Researcher: The target is a GntR family transcriptional regulator from Bacillota, possibly a single domain of it.

Target sequence: MFFIDTLSEVPIYTQICNGIIKEIAEGNLKNGDELPSVRQLAKDFGINPMTVNKAYGILKSENIIEIDRRVGSIVYVRCTEKDIENIKENLQNLINEVKMRKLSKEFLIELIERSF

Starting minibinder: SEVEEEFLRVLKRVAARLGEEIDENEYSWEDLINYAIYMLADNDELTEEEIEELERAADKVIEERRRQ

Co-folded model of the target and the binder:
């Protein structure tokens, strides 16, 4: 279970995506698990169903869930070559920021080791 | 297109009956089509007529977009 912050500058649909990704990364959601329906999650959070719909659409486009007319959304994480390239690009952006701020390679390595 | 216009009309009408206002200009076609699919998957509050209309309209717009 995760929470959203309607007062944050982070878009609500991004918060939903990040929350679901975190639940999967932590093992609380696994391939084959059903997500709540768009309308039920929207009701639970008190937000527009189209906001939840957008988040689920992003997760589908990123190979994290599939959408089925009979069941709804099912967790189905895949990793394509494009997904790997996106990870590499995000890592490079992070490395550039570390260098720009004059932080060391050792700083980044320690941070990574602490986060796994 | 005529197929796209029909889909939007049906989707907006069904959503409005459920108390939801959809501004199609804020969403991609994929967003709108996905929402129709979600409404069909969780259709407890839809009438049989609404289910049939929405399913038909969604099928047509999906087919049209796959051909392009």
């Amino acid at each position: 279970m995760f929470f959203i912050d309607t007062l944050s500058e982070v878009p609500i649909y991004t918060q939903i995506c990040n929350g679901i990704i975190k639940e999967i990364a932590e093992g609380n959601l696994k391939n084959g698990d059903e997500l709540p329906s768009v309308r039920q999650l929207a009701k639970d959070f008190g937000i527009n169903p189209m906001t939840v719909n957008k988040a689920y659409g992003i997760l589908k486009s990123e190979n994290i869930i599939e959408i089925d007319r009979r069941v709804g959304s099912i967790v189905y994480v895949r990793c394509t070559e494009k997904d790997i390239e996106n990870i590499k690009e995000n890592l490079q952006n992070l490395i550039n920021e570390v260098k720009m701020r004059k932080l060391s390679k050792e700083f980044l390595i320690e941070l990574i080791e602490r986060s796994f | 297109s005529e197929v796209e216009e029909e889909f939007l009309r049906v989707l907006k009408r069904v959503a409005a009956r459920l108390g939801e206002e959809i501004d199609e200009n804020e969403y991609s076609w994929e967003d709108l089509i996905n929402y129709a699919i979600y409404m069909l998957a969780d259709n407890d509050e839809l009438t049989e007529e609404e289910i049939e209309e929405l399913e038909r309209a969604a099928d047509k717009v999906i087919e049209e977009r796959r051909r392009q």

Modeller: Every structure and effect on binding here is a computed estimate, not a measurement.

Researcher: Would L18F with L32T make the binder better or worse?

Modeller: Far worse, by prediction. In binder helix 1, F18 rests against target R39 as leucine did, while T32 in helix 2 loses a faint contact with target M50. These small shifts don't explain the drop.

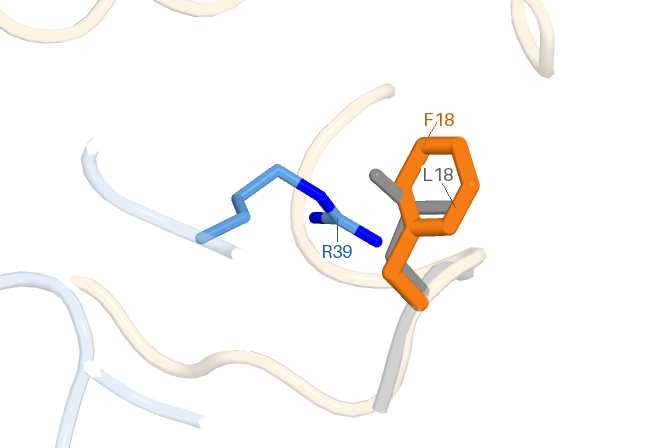
L18F beside target R39, with the old side chain gray, the new one orange and target residues blue. Only one of the repeated predictions is pictured each time, with dashes for its possible hydrogen bonds; the description keeps to bonds found in a majority of the models.

Researcher: How does L40M rank against the starting design?

Modeller: It is predicted to bind more strongly, so we keep it. Both side chains in helix 2 only graze target R69. Binder A41 stops packing against R69 and binder D42 loses its hold on target S37, leaving the gain unexplained.

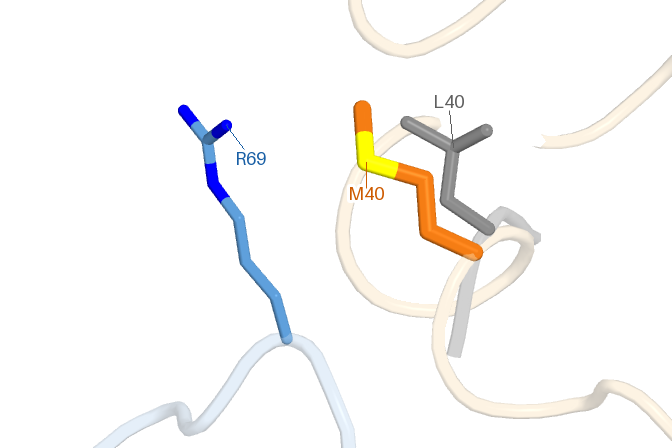
L40M beside target R69.

Researcher: Would Y35T with A41I disrupt binding?

Modeller: Yes, severely in the prediction, with no reliable pose. In helix 2, Y35 lay against target V38, R39, P49, M50 and N53, and A41 made a backbone hydrogen bond with target R69. Threonine may cover too little surface, or isoleucine may crowd that backbone pairing.

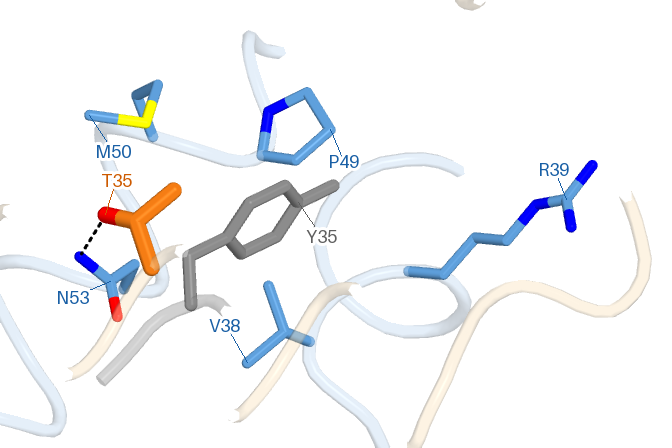
Y35T with target V38, R39, P49, M50 and N53.

Researcher: Imagine E20Q and N34Y together. How would affinity compare?

Modeller: Expected affinity is roughly unchanged, so neither stays. Q20, in a binder loop, swaps a salt bridge with target R39 for a hydrogen bond and touches target P49. Y34 in helix 2 leans on target K60. Binder Y35 and Y38 also shift their contacts, so gains and losses may cancel.

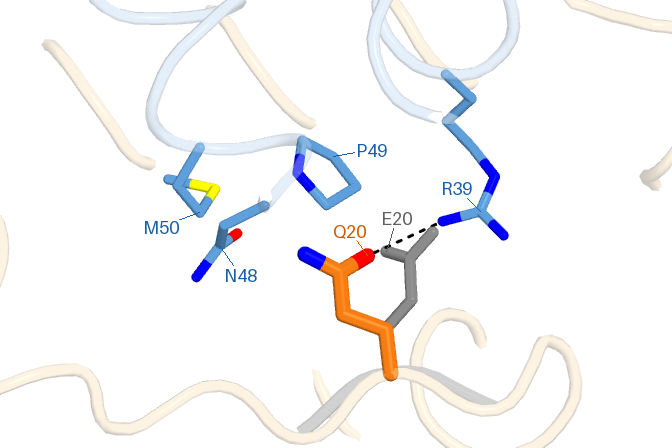
E20Q with target R39, N48, P49 and M50.

Researcher: Is D31E with N34L affinity-enhancing, affinity-reducing or neutral?

Modeller: Enhancing, as modelled, and both carry forward. In helix 2, E31 retains the backbone hydrogen bond to target N53. L34 packs against target N53 and I67, which asparagine only brushed. That nonpolar contact is a plausible cause, though neither substitution appears alone.

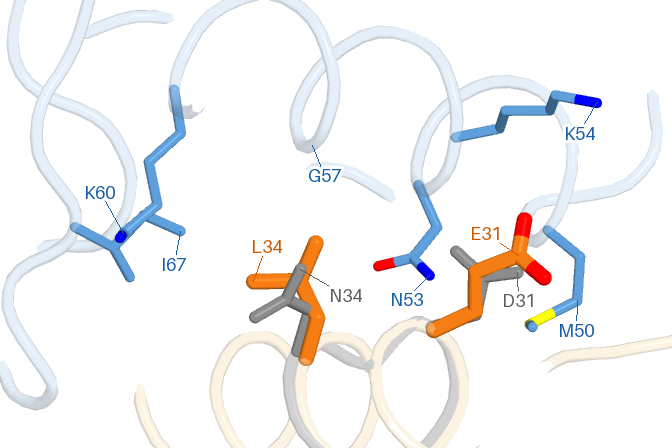
N34L and D31E with target M50, N53, K54, G57, K60 and I67.

Researcher: If I ordered A41D with D42Y, should I expect better or worse binding?

Modeller: Far worse, and no dependable pose is predicted. Binder A41 paired with the backbone of target R69, while loop residue D42 skimmed target S37 and R39. Either larger side chain might obstruct the close approach.

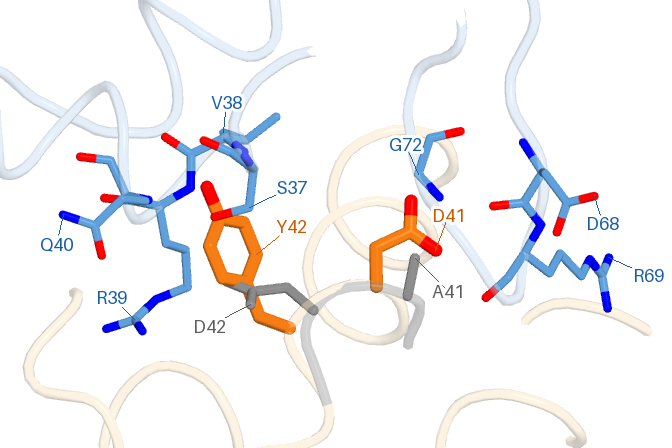
D42Y and A41D laid onto the earlier design's pose, with target S37, V38, R39, Q40, D68, R69 and G72.

Researcher: Would E55M help or hurt?

Modeller: It hurts predicted binding. E55 in binder helix 3 forms a salt bridge with target R69, which uncharged methionine scarcely reaches. Binder I37 gains packing against R69, apparently too little to compensate.

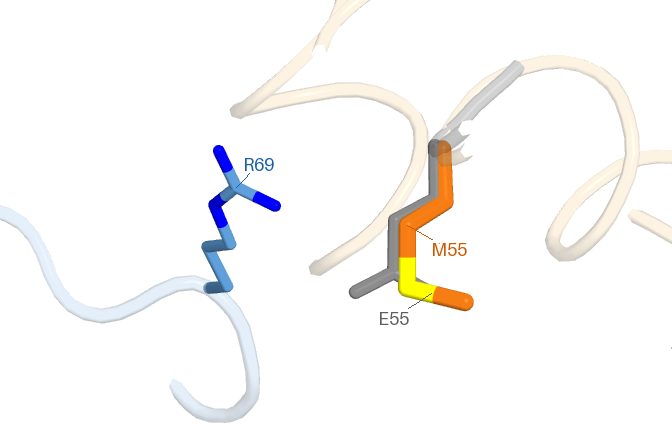
E55M beside target R69.

Researcher: Which binds more strongly, Y38N with M39L or the best design so far?

Modeller: The variant, by prediction, so both are kept. In helix 2, Y38 touched target V38, Y56, I67, G72 and S73. Asparagine retains only V38 but hydrogen-bonds to target N53. L39 packs against target R39, where methionine had no steady contact. Binder I37 and M40 also settle against target R69, and E45 against R39. Removing the ring may let the helix seat better, but leucine could equally be responsible.

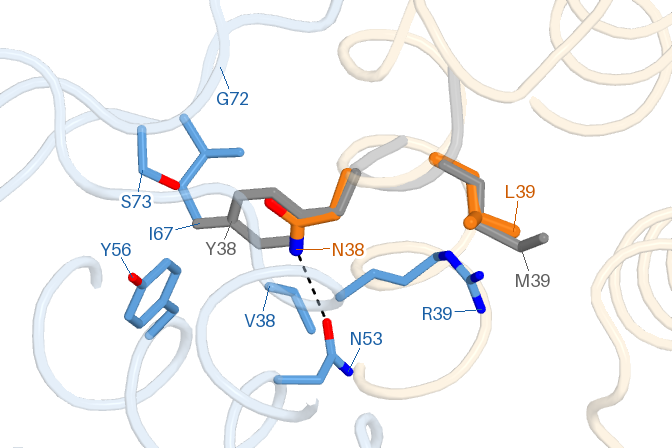
Y38N and M39L with target V38, R39, N53, Y56, I67, G72 and S73.

Researcher: Would Y27E with L34E disturb binding?

Modeller: Yes, computed binding falls sharply. Binder loop residue 27 still touches target M50, but E34 loses leucine's packing against target N53 and I67, and binder N38 loses its hydrogen bond to N53. Carboxylates probably suit these partly nonpolar surfaces poorly, though either could be the culprit.

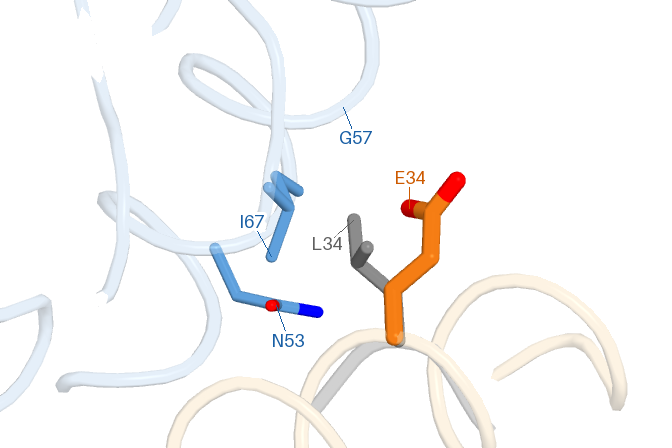
L34E with target N53, G57 and I67.

Researcher: Suppose the only differences are L18A and Y27F. What happens to affinity?

Modeller: It is predicted to be much lower. A18 trades packing against target R39 for a backbone hydrogen bond, and F27 still meets target M50. Binder Y35 loses its packing against target V38 and P49, and binder E45 against R39. Shrinking leucine or removing tyrosine's hydroxyl may unsettle these neighbours.

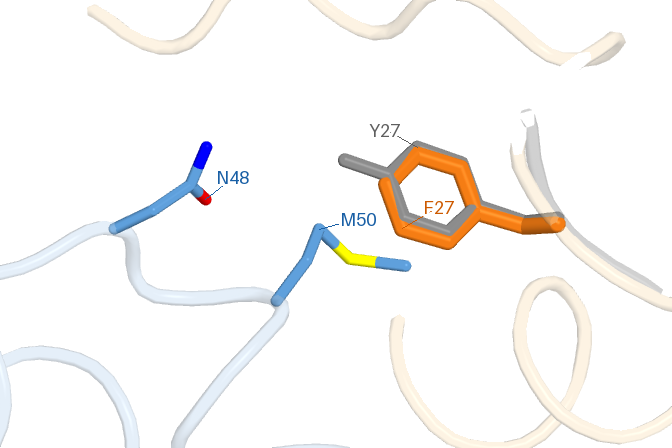
Y27F with target N48 and M50.

Researcher: How would you classify D59F?

Modeller: Affinity-reducing in the prediction. D59 in binder helix 3 also forms a salt bridge with target R69, whereas phenylalanine finds no lasting contact. That arginine seems to favor acidic partners.

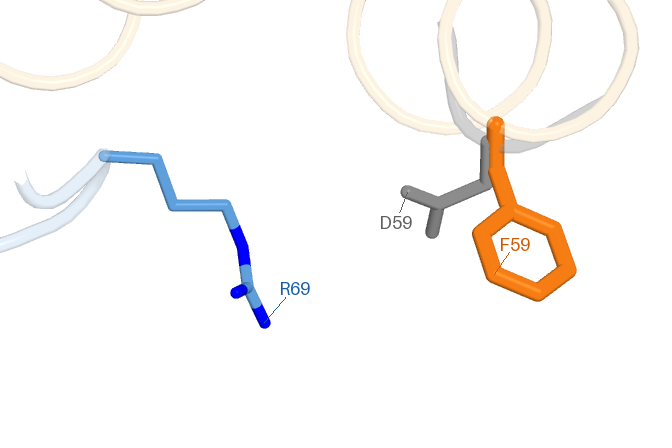
D59F beside target R69.

Researcher: I'm considering ordering M40F. Better or worse?

Modeller: Far worse, as computed. F40 still packs against target R69, but binder I37 and A41 no longer do, and binder E45 stops packing against target R39. The rigid ring may displace neighbours that flexible methionine accommodates.

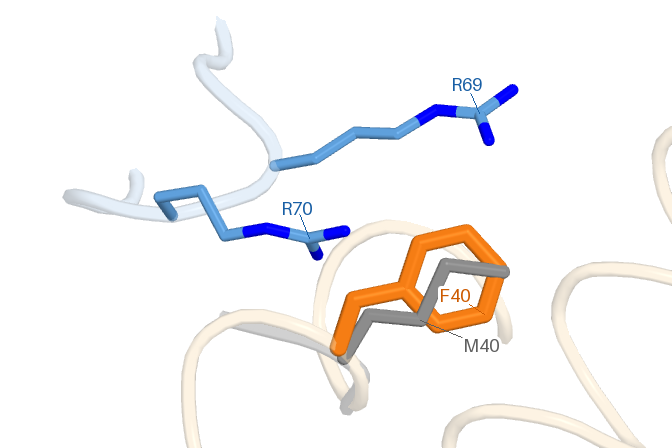
M40F with target R69 and R70.

Researcher: Hypothetically, would N38I improve or weaken binding?

Modeller: Neither, by prediction, so N38 stays. Isoleucine gives up the hydrogen bond to target N53, keeps target V38 and adds I67, while binder E55 gains a salt bridge with target R70. The hydrogen bond therefore seems replaceable.

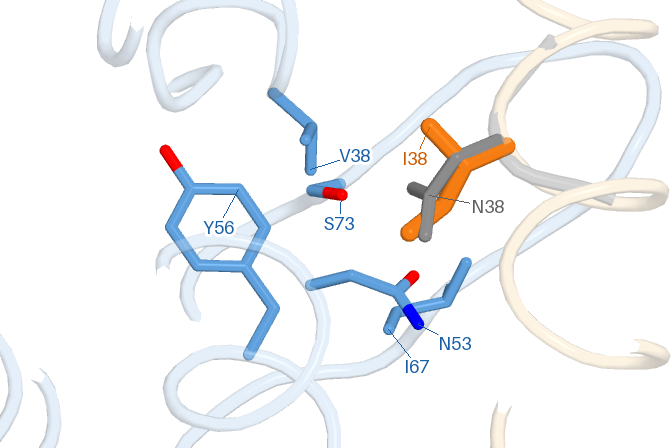
N38I with target V38, N53, Y56, I67 and S73.

Researcher: Where does Y27R rank against the best design so far?

Modeller: Far below it in predicted strength. Arginine still touches target M50, but binder E45 and E55 lose their packing against target R39 and R69 respectively. Tyrosine's ring may fit methionine better or steady the binder loop, though the local contacts don't settle this.

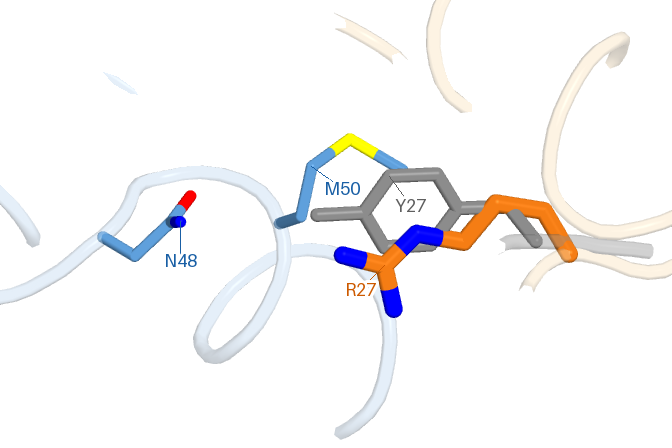
Y27R with target N48 and M50.

Researcher: Would A41K with E45N disrupt binding?

Modeller: Yes, heavily in the model, which finds no trustworthy pose. Binder A41 nestled against target R69, and loop residue E45 formed salt bridges with target R39 and K43. Lysine brings bulk and positive charge beside an arginine, and asparagine cannot form salt bridges. Either could be costly.

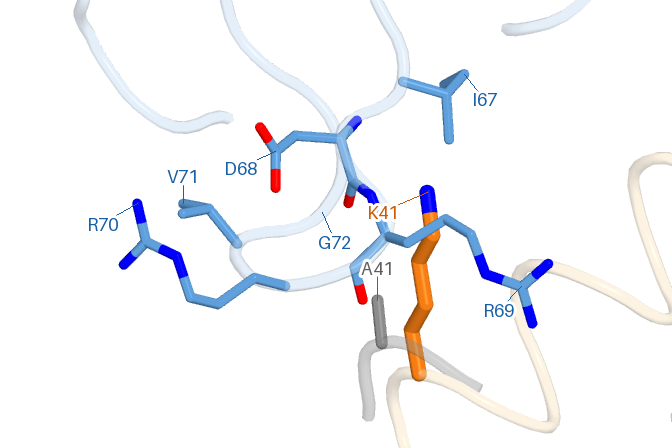
A41K with target I67, D68, R69, R70, V71 and G72.

Researcher: Imagine E55M again, now with N38 and L39 in place. How does affinity compare?

Modeller: Predicted affinity is again lower. Binder E55 both packs against target R69 and forms a salt bridge with it, while methionine makes only glancing contact. The repeat supports a role for the charge.

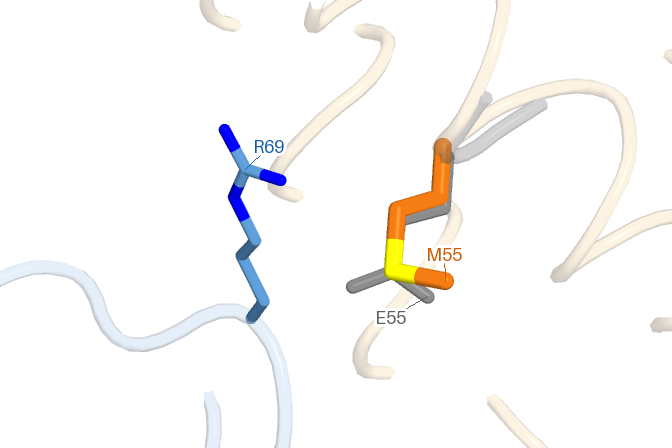
E55M with target R69.

Researcher: Is E20R with N38L enhancing, reducing or neutral?

Modeller: Strongly reducing, as predicted, with no credible pose. Binder E20 paired with target R39, which would probably repel arginine. L38 cannot make asparagine's hydrogen bond to target N53, but isoleucine was tolerated there. I therefore suspect the charge reversal, although leucine's shape could matter.

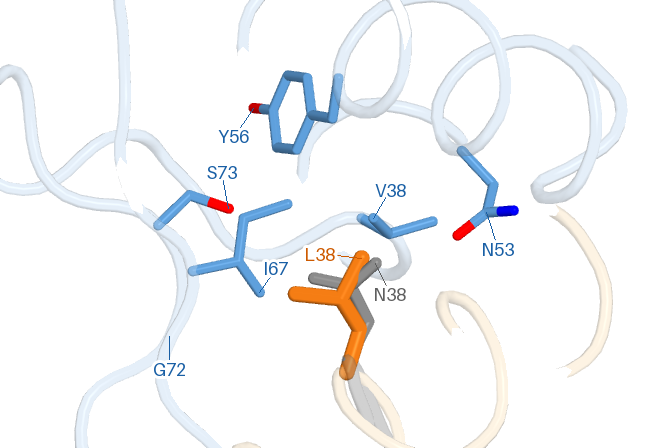
N38L with target V38, N53, Y56, I67, G72 and S73.

Researcher: Which design comes out best overall?

Modeller: The one carrying D31E, N34L, Y38N, M39L and L40M. It is predicted to bind far better than the start, with a confidently modelled interface.

Final sequence: SEVEEEFLRVLKRVAARLGEEIDENEYSWEELILYAINLMADNDELTEEEIEELERAADKVIEERRRQ

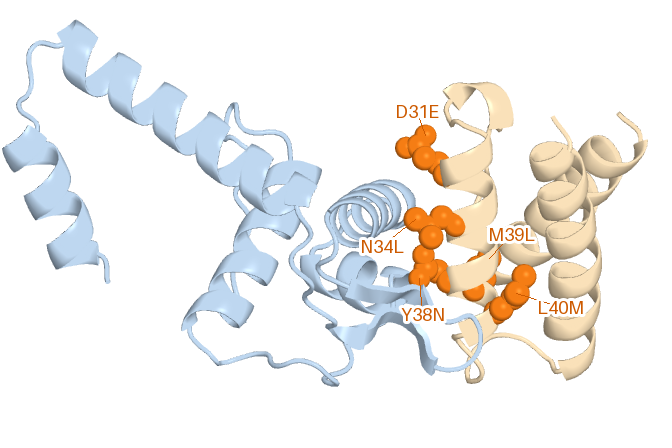
The final complex, target pale blue and binder pale orange, with side chains that differ from the start as orange spheres.

Researcher: What does this target want from a binder?

Modeller: The predictions favor acidic partners for its basic residues: binder E55 and D59 at target R69, E45 at R39 and K43, and E20 at R39, where glutamine may also serve.

Binder helix 2 carries much of the interface. The favored arrangement has Y35 across target V38, P49, M50 and N53, L34 against N53 and I67, and a backbone hydrogen bond from position 31 to N53. Binder position 38 accepts asparagine or isoleucine. Binder L18 and L39 pack against target R39, Y27 against M50, and I37, flexible M40 and small A41 against R69.

The predictions argue against nonpolar replacements at binder 55 or 59, phenylalanine at 40 and arginine at 27. Less certainly, because the substitutions came in pairs, they discourage larger residues at 41, shrinking Y35, replacing L18 or E45, an acid at 34 and positive charge at 20.